A tryptophan on one of the target's strands lay at the heart of this site, where two helices of the starting binder met it. The target was a DUF3127 domain-containing protein from Prolixibacteraceae, and the binder was a 64-residue minibinder. All structures and binding outcomes described here were computed, not measured.

Target sequence: MSLEIKGKISQVLAVASGVSKAGKEWKKQEFVIETDDQFPRQVCFTLFNDKISLLEGLNSGEDVNVSFSVESREFNGRWYHNINAWRIDRLAPETPQDLPPEFTPDDIPPAPTDQDDLPF

Starting binder: SNFYFSENFFYSAYFEIKRMVEKGESKEEIIDGIDVFFDMYEKSGLELEELIDRLKRLKKKLQQ

The two are predicted to dock like this:
């Protein structure tokens, strides 16, 4: 099962890099999406080295599906987390034409609002 | 603010270097990774002295 999430790119951060004395180079780039759901959230993804090329041709405002992995590490009682993107698919914008013109969020029964209602 | 070089990035890189050791990667490759880490750290403005000290000790051991 792959991990995937849809959203709109809100930020593309600058490439950061380092170089060893032997000329070995490490690069990273981060980008942020705002998720495509009732309660949008920001997710910051990391692209390492050759994966930076996944952002070529993508800009803020584009709708994407991001395939990613998550890894957490503990150090001195604190947990650090990385969300590593390995695939980015550009999506066509969703339009009201995919729904009947009379079909709005008000026509869908609301989820109970007093629950911890999303799967963790 | 140091959003280009987050603590999460450096902790991720540190553990990746540890994985290189665990997998038996060459001493040269591991030392190169540590040196890249140090180069990025110098640019970051962060204070991660325990990570740096651990990597300095590892590098010294690999150079023996």
């Amino acid at each position: 099962m792959s991990l995937e999430i849809k959203g709109k790119i809100s930020q593309v951060l600058a490439v950061a890099s380092g170089v060893s004395k032997a000329g070995k180079e490490w690069k990273k780039q981060e980008f942020v999406i705002e998720t495509d759901d009732q309660f949008p959230r920001q997710v910051c993804f990391t692209l390492f080295n050759d994966k930076i090329s996944l952002l070529e041709g993508l800009n803020s405002g584009e709708d994407v599906n991001v395939s990613f992995s998550v890894e957490s590490r503990e150090f001195n009682g604190r947990w650090y987390h990385n969300i590593n993107a390995w695939r980015i698919d550009r999506l066509a914008p969703e339009t009201p034409q995919d729904l009947p013109p009379e079909f709005t969020p008000d026509d869908i029964p609301p989820a109970p609002t007093d629950q911890d209602d999303l799967p963790f | 603010s140091n959003f280009y070089f987050s603590e999460n990035f450096f902790y991720s890189a540190y553990f990746e270097i540890k994985r290189m050791v665990e997998k038996g990667e060459s001493k040269e490759e591991i030392i190169d990774g540590i040196d890249v880490f140090f180069d990025m750290y110098e640019k970051s403005g962060l204070e991660l002295e325990e990570l740096i000290d651990r990597l300095k000790r590892l590098k010294k051991k690999l150079q023996q």

At the outset, binder helices 1 and 2 shared that tryptophan, Trp26, while helices 1 and 3 shared the target's Phe75. Each variant was built on the working design, meaning the best one so far, and compared with it.

With S12K in the binder, predicted affinity fell. Ser12 in helix 1 had only grazed the target's Arg73 and Asn82, and with lysine there the binder could not be placed reliably. A long, positive side chain may have been unwelcome so near Arg73.

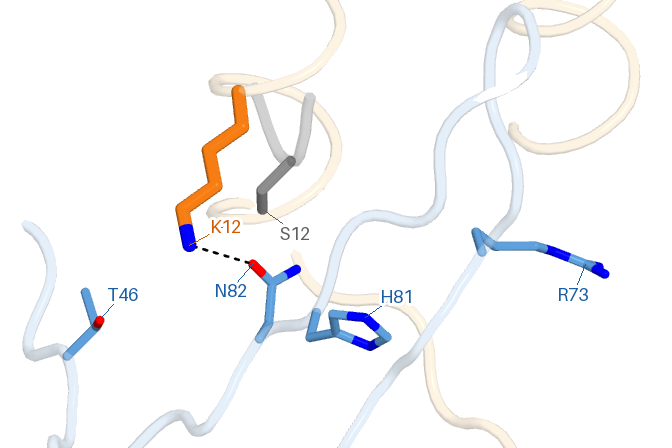
S12K, with the old side chain in gray, the new one in orange, and target residues Thr46, Arg73, His81 and Asn82 in blue. These views use one predicted model apiece and draw its polar contacts as dashes; the text follows the consensus of the predictions, so the two can differ.

Variant F9Y/Y11L/F15Q/D35E showed a loss in computed affinity. The binder's Phe9 had rested on target Lys28, Tyr11 on Phe75 and Tyr80, Phe15 on Arg73, and Asp35 on Ser20. No convincing complex emerged. Removing two aromatic rings from helix 1 was a plausible cause, but the four effects could not be separated.

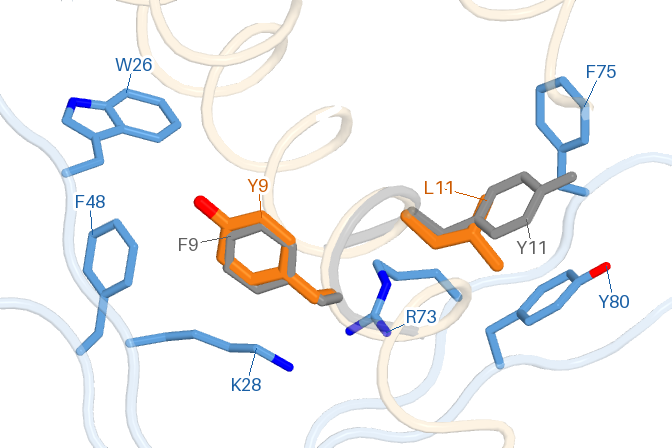
F9Y and Y11L overlaid on the earlier pose, near target Lys28, Phe75 and Tyr80.

The V36D variant's modelled affinity sank below that of the working design. Val36 in helix 2 had nestled against the target's Gly18, Val19, Ser20 and Trp26, whereas the aspartate version found no dependable fit. Burying a charge against backbone and an indole ring was probably costly.

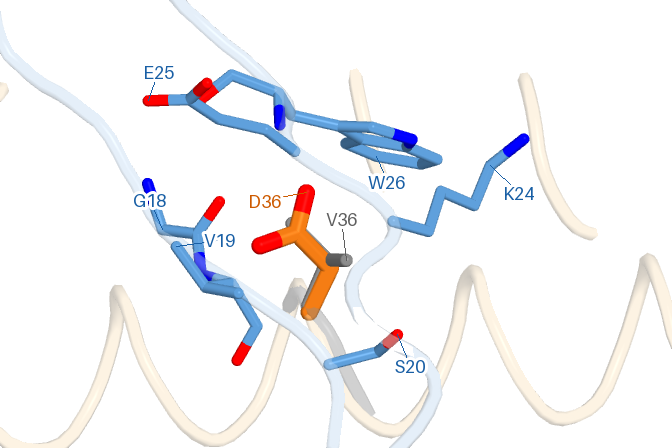
V36D overlaid on the earlier pose, facing target Gly18, Val19, Ser20 and Trp26.

Applied to this binder, F9I/K18E/G33A/V36A was predicted to be highly beneficial. In helix 1, Ile9 kept the contact with target Lys28 and added Glu30, while Glu18 formed a salt bridge to target Arg73 where lysine had lacked a steady partner. In helix 2, Ala33 settled on target Trp26, which glycine had hardly reached, and Ala36 held Ser20 and Trp26 but let go of Gly18 and Val19. Elsewhere, binder Ser6 gained a hydrogen bond to Glu30 and binder Ser12 came to lie against Lys28. No single mutation could be credited, and all four entered the working design.

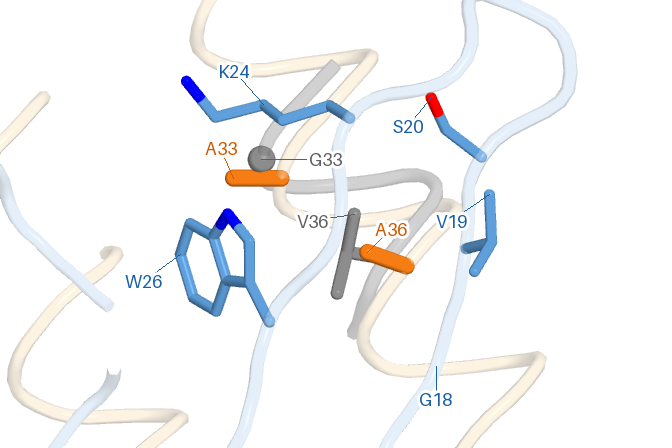
V36A and G33A beside target Gly18, Val19, Ser20, Lys24 and Trp26.

The model suggested that A33G left affinity about where it was. Without its methyl group, binder position 33 only brushed the target's Lys24 and Trp26, and binder Phe5 slipped off target Ala14. The methyl therefore seemed to account for little of the preceding gain. Ala33 stayed in the working design.

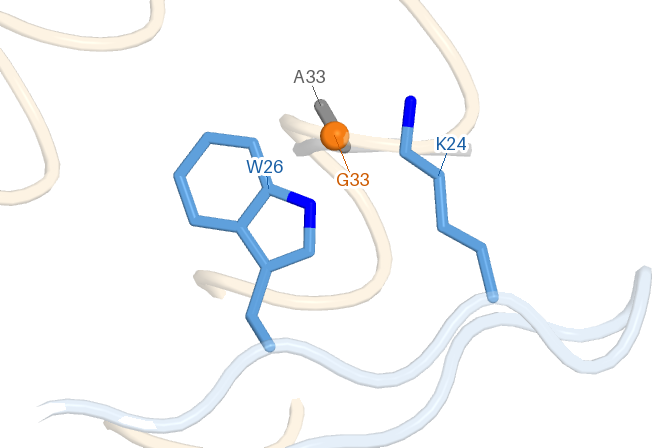
A33G next to target Lys24 and Trp26.

In the Y4F/S6D/S12Q/A36D variant, the predicted interaction was greatly weakened. Binder Tyr4 had been marginal, but Ser6 had hydrogen-bonded to target Glu30, Ser12 had done so to Lys28, and Ala36 had sat on Ser20 and Trp26. With no trustworthy complex to inspect, the likely suspects included an acid facing Glu30, crowding at position 12 and, again, aspartate at 36.

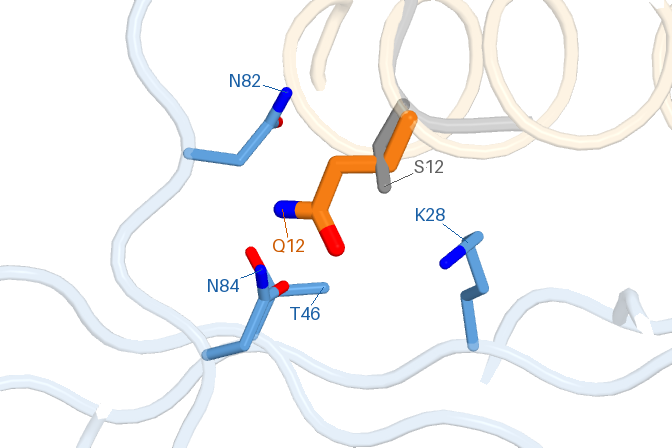
S12Q overlaid on the earlier pose, among target Lys28, Thr46, Asn82 and Asn84.

When the binder carried A36V, its predicted affinity rose. Alanine had reached only the target's Ser20 and Trp26, while valine also covered Gly18, Val19 and Lys24. The branched side chain apparently filled this spot better, which implied that the earlier four-mutation gain had come despite V36A. Val36 was carried forward alongside Ile9, Glu18 and Ala33.

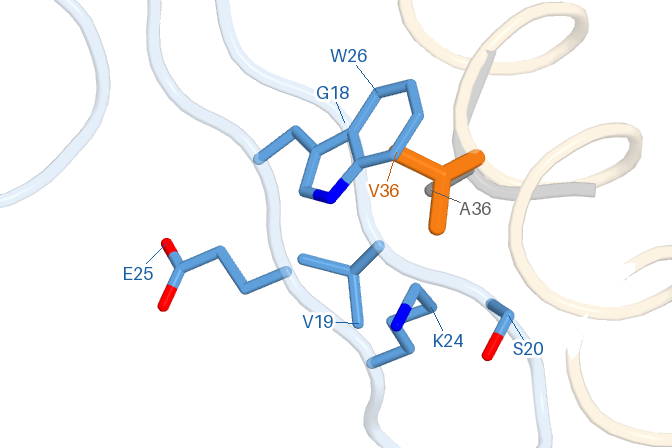
A36V against target Gly18, Val19, Ser20, Lys24 and Trp26.

Variant L51Y registered a loss in modelled affinity. Leucine and tyrosine at this helix 3 position both leaned on target Phe75, and elsewhere binder Tyr4 lost touch with target Ala14. The contacts did not clearly explain the decline.

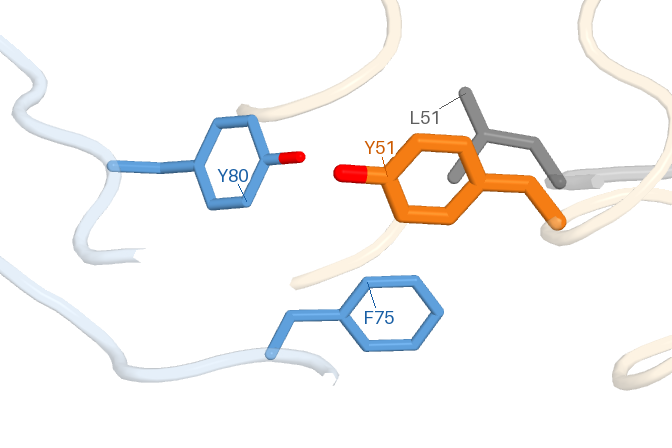
L51Y near target Phe75 and Tyr80.

The I9F/S12G/E16Y/V36D variant's expected affinity dropped far below that of the working design. Binder Ile9, Ser12 and Glu16 had all engaged target Lys28, with Glu16 supplying a salt bridge and also lying against Trp26 and Phe48. The variant had no well-defined placement. Disturbing this cluster may have added to the cost of Asp36, which had already been unfavorable alone.

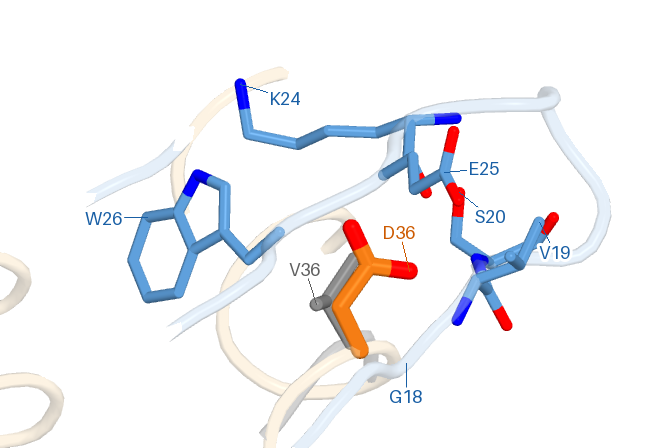
V36D superimposed on the earlier pose, with target Gly18 to Ser20 and Lys24 to Trp26.

V36Y was predicted to be severely detrimental to binding. Valine had fitted between the target's Gly18 to Ser20 stretch and its Lys24 and Trp26, but tyrosine yielded no credible bound structure. The space was probably too tight for an aromatic ring.

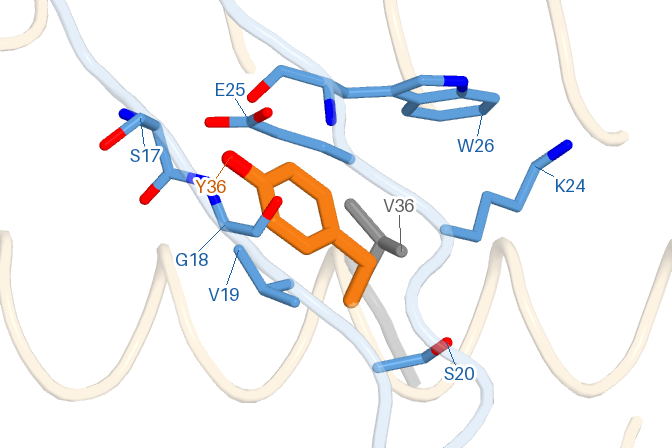
V36Y overlaid on the earlier pose, beside target Ser17 to Ser20 and Lys24 to Trp26.

According to the model, R54Y left affinity higher than before. Arg54 in helix 3 had touched target Phe75 and hydrogen-bonded to Asn76, and tyrosine kept only the Phe75 contact, perhaps as a better partner for that ring. Helix 1 contacts shifted too: Ile9 reached target Gln29, Ser12 bonded to Asn82 and Phe15 met Glu71, while Tyr11 left Phe75 and Glu18 lost its salt bridge to Arg73. The benefit may thus have been partly indirect. Tyr54 joined the working design.

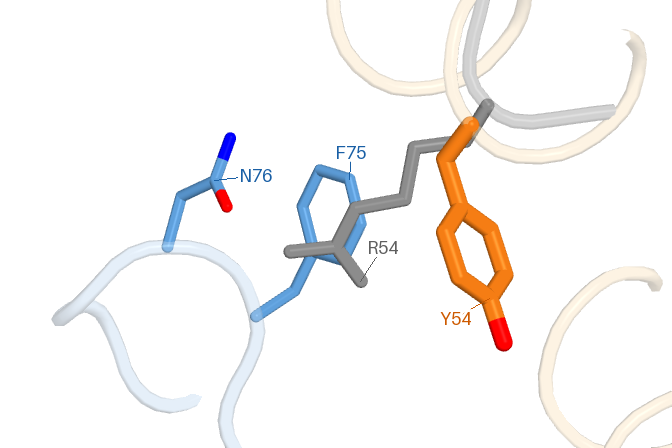
R54Y beside target Phe75 and Asn76.

In the V36N variant, the computed interaction was much weaker. Of valine's target partners, asparagine retained only Trp26. Binder Glu16 and Ile17 also came away from that tryptophan, and Glu16 lost its salt bridge to target Lys28. A new salt bridge from binder Asp35 to target Lys21 did not compensate. Since asparagine is close to valine in size, polarity or shape was the likelier problem.

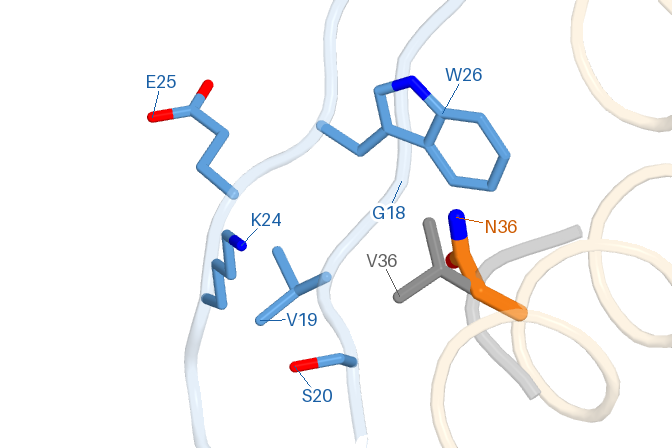
V36N facing target Gly18, Val19, Ser20, Lys24 and Trp26.

With N8Y/I9F/E18D/E29Q, predicted affinity fell sharply. Binder Asn8 had hydrogen-bonded to target Glu30 and Thr46, Ile9 had lain along Lys28 to Glu30, Glu18 had touched Arg73, and Glu29 had paired with Lys24. The model could not settle on a complex. Added bulk early in helix 1 and the missing charge at position 29 could each have contributed.

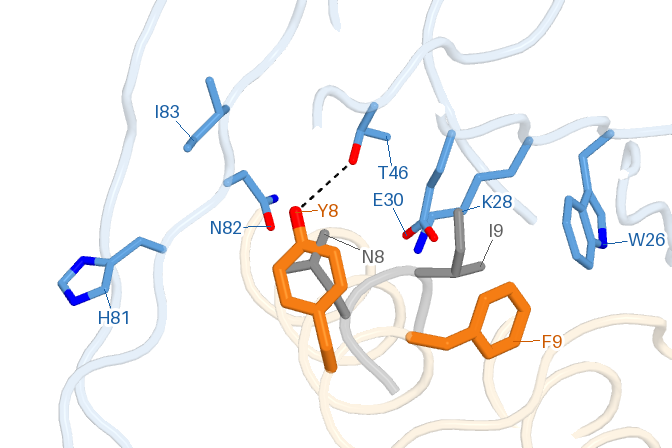
N8Y and I9F overlaid on the earlier pose, near target Lys28, Glu30, Thr46 and His81.

Variant A33E gave a large loss in computed affinity. Ala33 had been tucked against target Lys24 and Trp26, and glutamate exchanged that packing for a salt bridge to Lys24. Binder Ser12 also parted from target Lys28, and Ile9 from Gln29. Given that glycine had been tolerated, the position appeared to need a small, uncharged residue more than an extra ion pair.

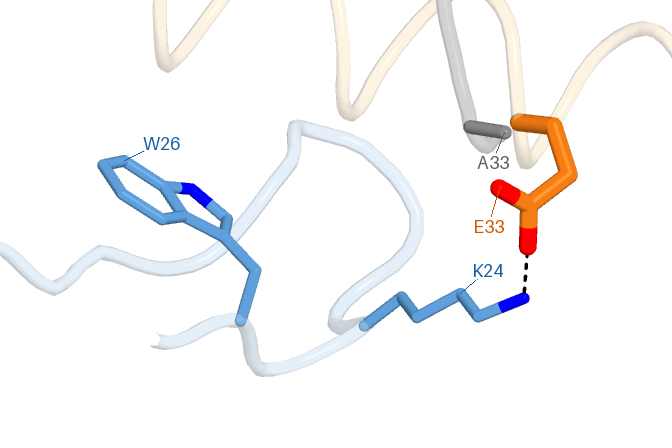
A33E next to target Lys24 and Trp26.

The F3Y/Y11P/V36I/Y54R variant's predicted affinity sank far below that of the working design. Binder Tyr3 made backbone hydrogen bonds to target Val12 and Ala14 where phenylalanine had scarcely made contact, and Ile36 added Glu25 to valine's partners. Pro11 still touched target Tyr80 but lost the hydrogen bond to it, and Arg54 remained on Phe75. Proline may have strained helix 1, and Y54R undid an earlier gain, though no mutation's share was isolated here. New contacts alone were a poor guide to the outcome.

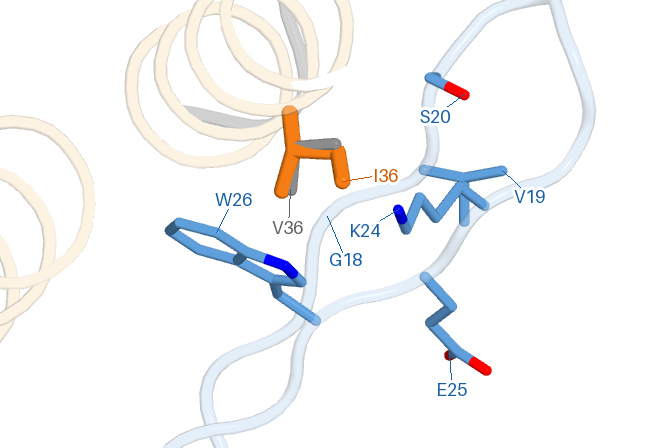
V36I among target Gly18 to Ser20 and Lys24 to Trp26.

S6R was predicted to be roughly neutral for binding. In the loop before helix 1, serine's hydrogen bond to target Glu30 gave way to a salt bridge with the same residue, plus contact with Leu13. Either way of engaging Glu30 seemed adequate, and the working design kept Ser6.

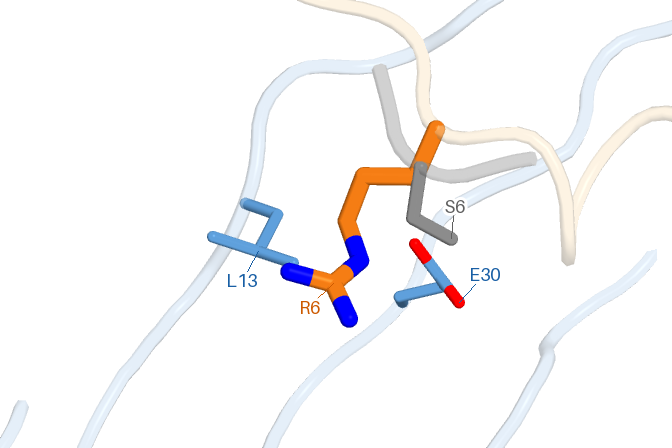
S6R with target Leu13 and Glu30.

The model suggested that N8F left affinity far lower than before. Phenylalanine could not reproduce the hydrogen bonds from binder Asn8 to target Glu30 and Thr46, and no reliable binding arrangement was found. A bulky, nonpolar ring presumably suited this polar spot poorly.

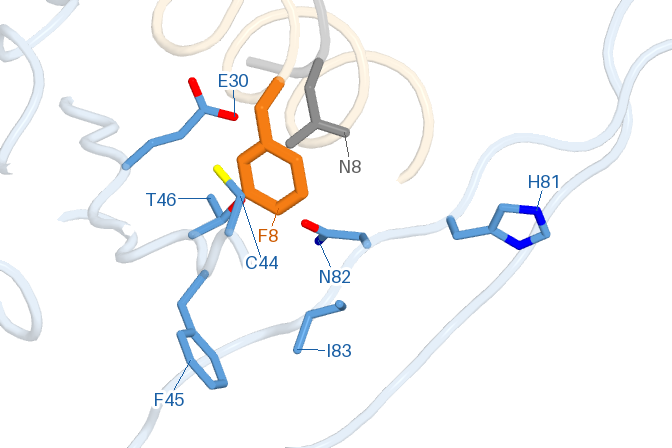
N8F overlaid on the earlier pose, near target Glu30, Thr46, His81 and Asn82.

The best design overall carried F9I/K18E/G33A/R54Y and was predicted to bind far better than the start, with a confidently modelled interface.

Final binder: SNFYFSENIFYSAYFEIERMVEKGESKEEIIDAIDVFFDMYEKSGLELEELIDYLKRLKKKLQQ

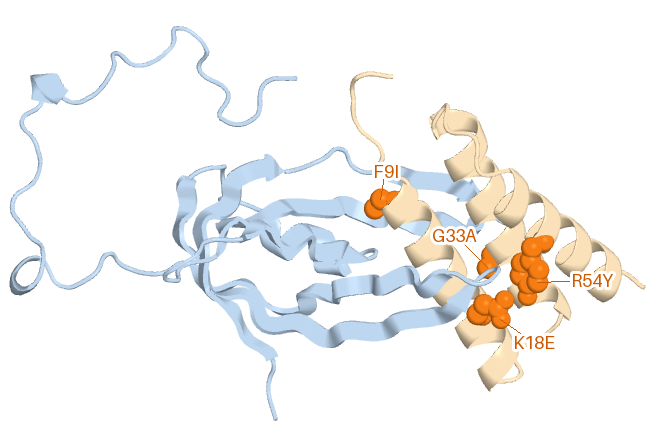
The final complex, with the target in pale blue, the binder in pale orange, and the side chains changed by F9I/K18E/G33A/R54Y as orange spheres.

Taken together, the predictions favored a binder that fitted closely around target Trp26, with valine at binder position 36 and alanine or glycine at 33. Along helix 1 they favored compact hydrogen-bonding residues, Asn8 for target Glu30 and Thr46 and Ser12 for Lys28 and Asn82, with Glu16 supplying a countercharge to Lys28. Binder Ile9 and Glu18 belonged to the large gain but were never tested singly. At target Phe75, the preferred binder residues were Leu51 and Tyr54, while loop position 6 accepted serine or arginine opposite Glu30. The choices predicted to weaken binding were aspartate, asparagine or tyrosine at 36, glutamate at 33, phenylalanine at 8, lysine at 12 and tyrosine at 51, with proline in helix 1 also under suspicion.